# Fitting a nanobody to a cupin domain protein

How can a binder cover an oily surface while satisfying the charges and backbone groups around it? This site on a cupin domain protein from Eubacteriales poses that problem, mixing leucine, methionine and tyrosine with acidic and basic side chains. All structures and effects on binding described here are computed predictions, not measurements.

Target: MNAENLSVFPAGKPNDAYAEYFTGQSYLAMLSTEQVVIGNVTFEPGCRNHWHIHHADKGGGQILLVTAGRGYYQEWGKEARELKPGDAVAIPAGVKHWHGAAPDSWFQHLAVEVPGEYCRNEWCEPVTGEDYDKLG

Starting nanobody: QVQLQESGGGLVQAGGSLRLSCAASGFTFLILNIGWYRQAPGKEREFVAAILLLGGLNYADSVKGRFTISRDNAKNTVYLQMNSLKPEDTAVYYCAAIVDGDRRYDRYWGQGTQVTVSS

Predicted complex (target, then binder):
Amino acid sequence: MNAENLSVFPAGKPNDAYAEYFTGQSYLAMLSTEQVVIGNVTFEPGCRNHWHIHHADKGGGQILLVTAGRGYYQEWGKEARELKPGDAVAIPAGVKHWHGAAPDSWFQHLAVEVPGEYCRNEWCEPVTGEDYDKLG
Amino acid sequence: QVQLQESGGGLVQAGGSLRLSCAASGFTFLILNIGWYRQAPGKEREFVAAILLLGGLNYADSVKGRFTISRDNAKNTVYLQMNSLKPEDTAVYYCAAIVDGDRRYDRYWGQGTQVTVSS
């Protein structure tokens, strides 16, 4: 299975633009660049982003809308939550988190950038293999 | 053809300020990321700041609070306001952009502009 067949949304191209913030291979297609920024992000099995925080003085954060596969979302200090198609995750500004594919599955979600003031990201450490491999 | 043209570099005393500009031209495609890297003599090129289409602003820890990146969408120009400059900020500063290319997201680099901070 390749990235192009996972859902009705295009998977796009290898995600060179954000590759330094991911472990493993992901793909990115920009779906909306006006009013509200929306991308479709696809993760190969084992691929996940680093721990990170969406900062904003007002509003901000990100909404994930899962379109394909199986993955995880985890806030710092909490247990990982398994994600399946149709799930939605509202990520508040200021919350340290990561998300990505399960070790044995592709994963795809829309990333909806919530409008805000002075929105900026803080990219933190990679999610280690030790921590990640404990997930199924 | 895609081109990035930096300007605004120069010599400044420690504690001073400079504003770098990067004018982007030749793009018929979406710019996903645009920002600044720097390279001091004998060191590896390092990230400074960027505007990301997904994720907003991103700053290296070493410049947070001192540098501000901004964009003028009408002019396709990105600015780096550098305040409270330190000798350690001395480097060639490169504008870099990632654009939606034919088969991949392509990275483009400017020619660089020298910033020298004297003590």

Numbering runs sequentially along each chain, with no antibody scheme.

## Round 1

In the binder, CDR2's Leu54 rests against target Tyr18, Leu28, Met30, Val37 and Glu113, while CDR3's Arg104 pairs with target Asp16. Does the Leu54→Tyr/Arg104→Thr variant hold on more tightly?

Seemingly not; its predicted grip loosens greatly. The binder shifts, with Tyr54 hydrogen-bonding to the target backbone at Asp16 and Ala17, and Thr104 at Cys119. Either the ring's bulk or the lost salt bridge could be responsible.

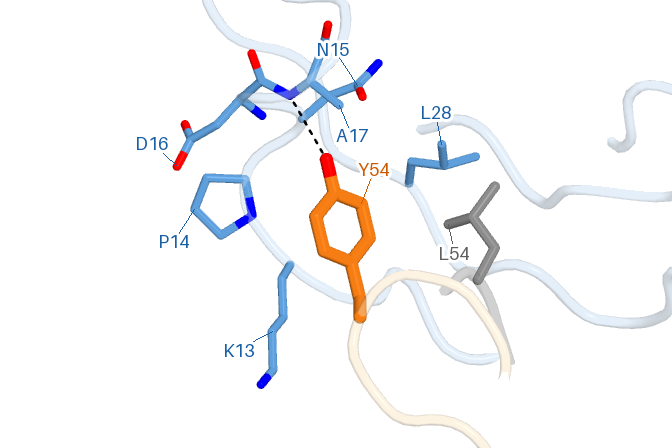
Leu54→Tyr near target Asp16, Ala17 and Leu28, with the old binder overlaid on the new pose (old side chain gray, new orange, target blue). Throughout, dashed lines are the polar contacts of just the one model drawn; only those that persist from model to model count as bonds in the text.

## Round 2

Binder Leu53 touches target Met30, Thr33 and Val37, and binder Asp102 grazes target Lys13. How does Leu53→Ile/Asp102→Pro compare with the running best?

Its predicted affinity falls short. Ile53 loses Val37, Pro102 still only grazes Lys13, and binder Arg104 loses its salt bridge. Proline may distort CDR3, though neither mutation is tested alone.

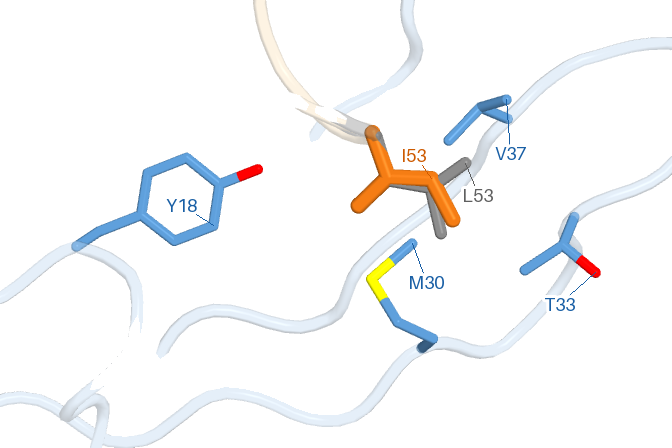
Leu53→Ile beside target Met30, Thr33 and Val37.

## Round 3

In CDR1, Leu32 touches target Ala17, while Asn33 hydrogen-bonds to that residue's backbone and to target Tyr18. If we make Leu32→Phe/Asn33→Val, do we lose affinity?

Yes, predicted affinity falls. Phe32 additionally reaches target Leu28 and Met30, but Val33 merely brushes Ala17. The added packing probably cannot repay the lost hydrogen bonds.

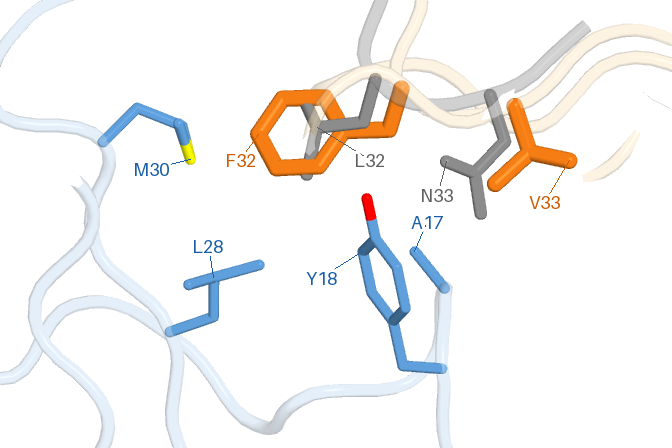
Leu32→Phe/Asn33→Val near target Ala17, Tyr18, Leu28 and Met30.

## Round 4

Binder Asn33 bonds to target Ala17 and Tyr18. Does Asn33→Arg undermine what the running best does well?

No, it builds on it in the prediction and is carried forward. Arg33 keeps the Ala17 backbone bond, hydrogen-bonds to target Tyr21 and forms a salt bridge with target Glu20. Its length and positive charge likely suit this acidic loop.

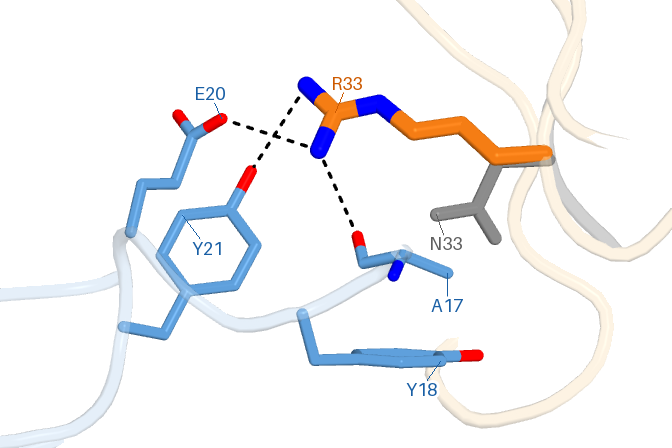
Asn33→Arg with target Ala17, Tyr18, Glu20 and Tyr21.

## Round 5

Binder Gly56 skims target Cys119, and binder Gly101 bonds through its backbone to target Lys13. True or false: Gly56→Glu/Gly101→Leu would favor binding?

False; it is predicted to disfavor binding. In a shifted pose, Glu56 hydrogen-bonds to target Tyr18, Asn121 and Trp123, while Leu101 finds no lasting partner. The glycines may permit loop shapes that larger residues resist.

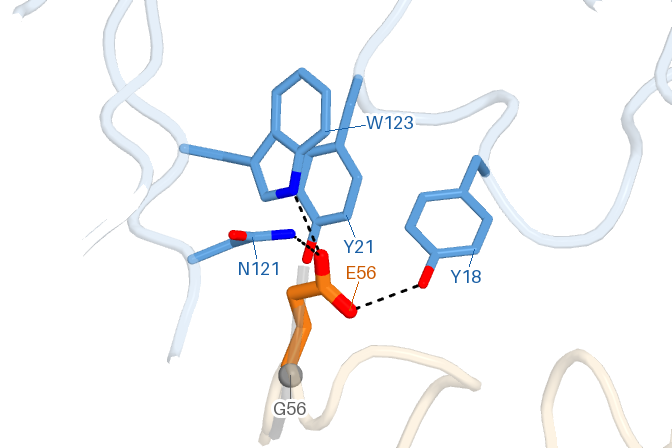
Gly56→Glu near target Tyr18, Asn121 and Trp123, with the old binder overlaid on the new pose.

## Round 6

Binder Leu52 leans on target Tyr18, and its neighbor Leu53 on target Met30, Thr33 and Val37. How does Leu52→Phe/Leu53→Ile affect the bound state?

The modelled bound state is stabilised, and both mutations join the running best. Phe52 contacts target Tyr18 and Tyr21, while Ile53 retains only Met30 and binder Arg33 loses its Tyr21 bond. Aromatic packing plausibly helps, but its share of the gain is not isolated.

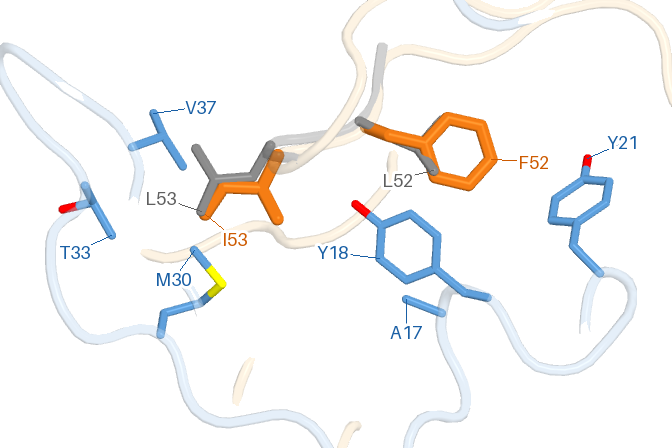
Leu52→Phe/Leu53→Ile against target Tyr18, Tyr21 and Met30.

## Round 7

Binder Gly55 makes backbone bonds to target Glu113 and Asn121, and binder Tyr105 lies against target Lys13, Pro14 and Leu28. Does Gly55→Glu/Tyr105→Trp tighten the hold?

Seemingly not; the predicted grip loosens. Glu55 hydrogen-bonds to target Gln62 but brings its negative charge near Glu113, which probably repels it. Trp105 gains target Asp16 but gives up Leu28.

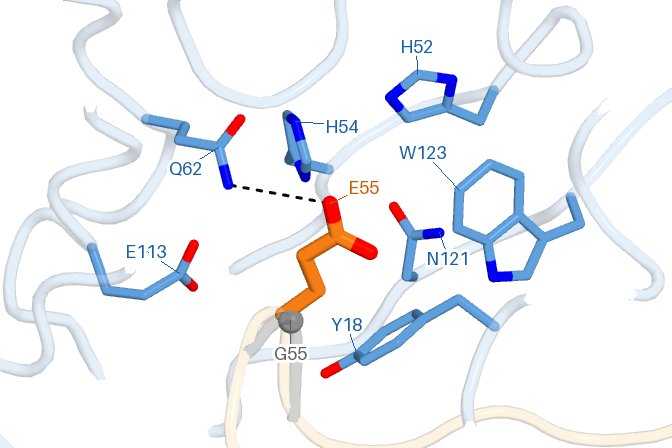
Gly55→Glu among target Gln62, Glu113, Asn121 and Trp123.

## Round 8

Binder Ile53 touches target Met30, and binder Gly101 bonds to target Lys13. How does Ile53→Phe/Gly101→Gln measure up to the running best?

It falls far short in predicted affinity. Phe53 adds target Thr33 and Val37, but Gln101 makes no stable contact. Losing the glycine's bond may matter, as may the ring's bulk.

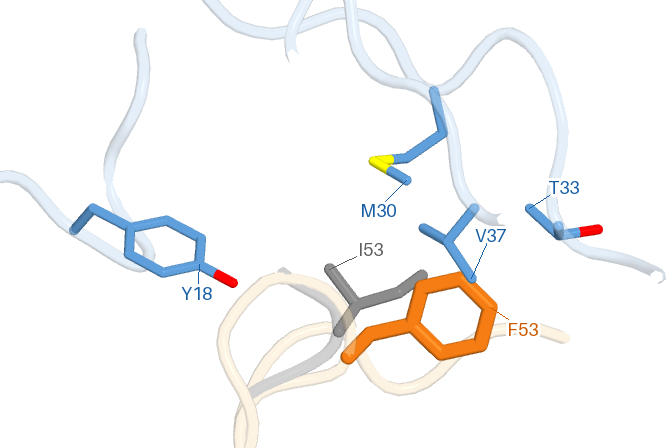
Ile53→Phe beside target Met30, Thr33 and Val37.

## Round 9

Binder Arg33 engages target Ala17 and Glu20, while binder Ile53 meets target Met30. Does Arg33→Ile/Ile53→Leu cost affinity?

Yes, computed affinity drops. Ile33 sits against target Ala17 and Tyr18, and Leu53 regains target Thr33 and Val37. Those contacts apparently cannot replace arginine's salt bridge and hydrogen bond.

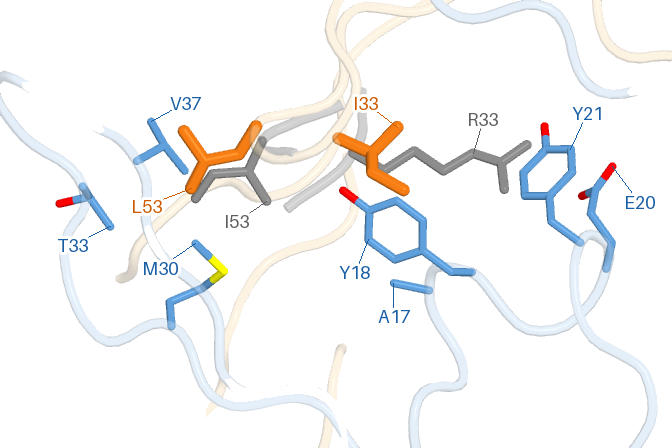
Arg33→Ile/Ile53→Leu near target Ala17, Glu20, Met30 and Val37.

## Round 10

Ile98, in CDR3, rests on target Ala17. Does Ile98→Asp undercut the running best?

Yes, predicted binding weakens. Asp98 still touches Ala17, so the contacts alone do not explain the loss. Shielding a charge from water beside a methyl group may be costly.

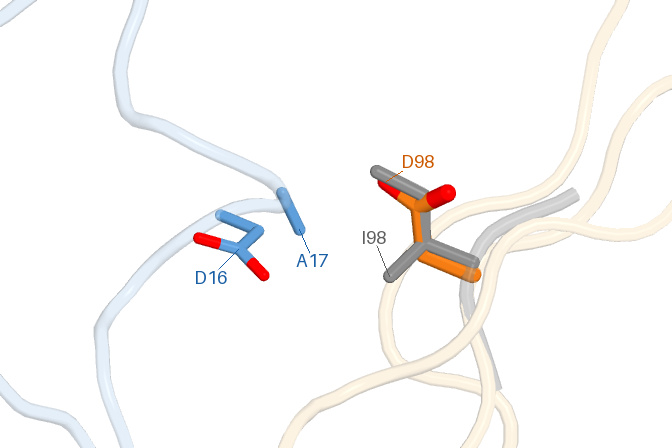
Ile98→Asp beside target Asp16 and Ala17.

## Round 11

Binder Leu32 contacts target Ala17, and binder Arg103 just brushes target Lys13. Is it true that Leu32→Trp/Arg103→Ser would favor binding?

No, it is expected to disfavor binding strongly. Trp32 only skims target Ala17, Tyr18 and Leu28, and Ser103 stays peripheral. Tryptophan may be too large to settle here, though the removed charge could also count.

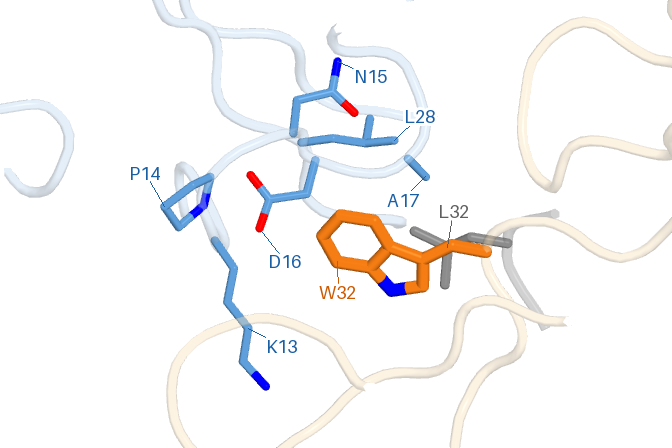
Leu32→Trp near target Asp16, Ala17 and Leu28.

## Round 12

Binder Leu32 sits on target Ala17, while binder Arg104 touches target Pro14 and pairs with Asp16. What does Leu32→Ala/Arg104→Tyr do to the bound state?

The modelled complex is greatly destabilised. Ala32 hardly reaches target Ala17 and Tyr18, and Tyr104 only grazes target Lys13. The likely cost is losing both packing and a salt bridge.

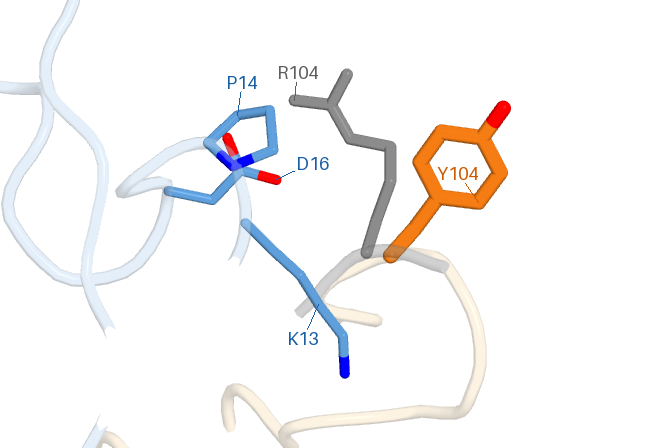
Arg104→Tyr near target Lys13, Pro14 and Asp16.

## Round 13

Binder Leu54 contacts target Met30, Val37 and Glu113, and binder Tyr105 hydrogen-bonds to the backbone of target Leu28. Does the Leu54→Ile/Tyr105→Phe variant grip more firmly?

Yes, according to the prediction, and it becomes the running best. Ile54 loses Val37 but keeps its backbone bond to target Tyr18. Phe105 gives up the hydrogen bond yet adds target Asn15 and Asp16 to its packing, and binder Leu32 now reaches Met30. Together, these small shape changes may improve the fit.

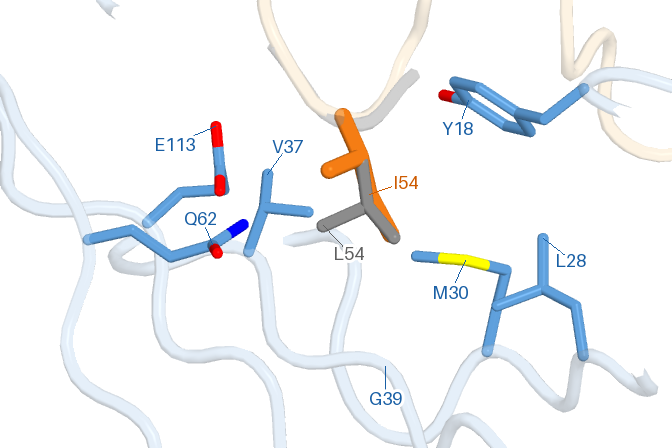
Leu54→Ile among target Tyr18, Met30, Val37 and Glu113.

## Round 14

Binder Arg33 holds target Ala17 and Glu20, and binder Ile53 now touches target Met30 and Thr33. If we make Arg33→Asn/Ile53→Leu, do we lose affinity?

Yes, predicted affinity falls sharply. The binder cannot be placed reliably, so no contacts are available to explain why. Both residues were present at the start, which suggests that their effect depends on their surroundings.

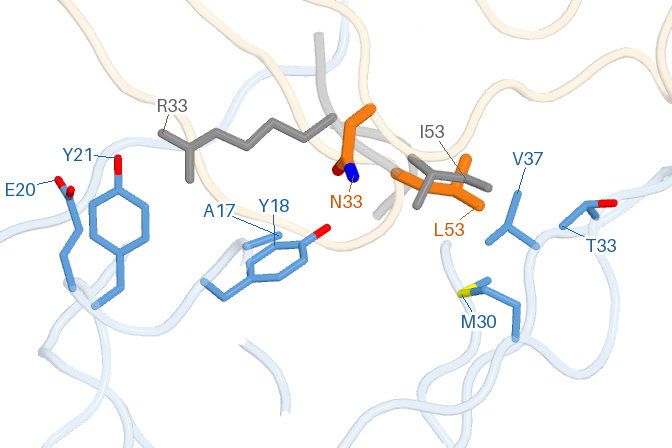
Arg33→Asn/Ile53→Leu with target Ala17, Glu20, Met30 and Thr33.

## Round 15

Binder Ile54 nestles against target Met30 and Glu113. Does Ile54→Lys undermine the running best?

Yes, predicted binding suffers badly. Lys54 forms a salt bridge with Glu113, but binder Gly55 loses its backbone bond to that residue. Lysine also lies against target Tyr18, Leu28 and Met30, where burying a charge probably costs more than the bridge returns.

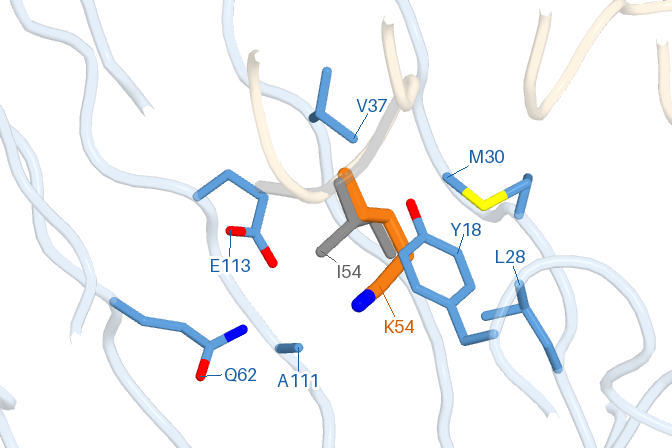
Ile54→Lys among target Tyr18, Leu28, Met30 and Glu113.

## What does this target want from a binder?

The best design comes from round 13 and carries Asn33→Arg/Leu52→Phe/Leu53→Ile/Leu54→Ile/Tyr105→Phe. It is predicted to bind far better than the start, with a confidently modelled interface.

Final nanobody: QVQLQESGGGLVQAGGSLRLSCAASGFTFLILRIGWYRQAPGKEREFVAAIFIIGGLNYADSVKGRFTISRDNAKNTVYLQMNSLKPEDTAVYYCAAIVDGDRRFDRYWGQGTQVTVSS

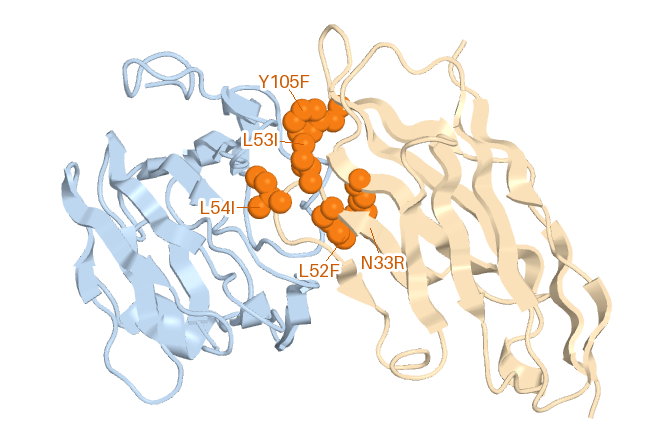
The final complex, with the target pale blue, the binder pale orange and the mutated side chains as orange spheres.

The predictions favor medium-sized aliphatic side chains at binder positions 30, 32, 53 and 54 around target Met30, and at 98 against target Ala17. The best design also places phenylalanine at 52 against target Tyr18 and Tyr21, and at 105 along the target loop from Lys13 to Asp16.

Around this packing, the favored charges are complementary: binder Arg33, Asp100 and Arg104 pair with target Glu20, Lys13 and Asp16, respectively. Of the retained mutations, only Arg33 shows its benefit in isolation. Binder Gly55, Leu57 and Gly101 supply backbone hydrogen bonds.

The predictions argue against lysine at binder position 54 and aspartate at 98. Paired mutations also caution, less conclusively, against replacing glycines 55, 56 and 101, resizing Leu32 or removing Arg104. A new contact, even a salt bridge, does not by itself improve predicted binding.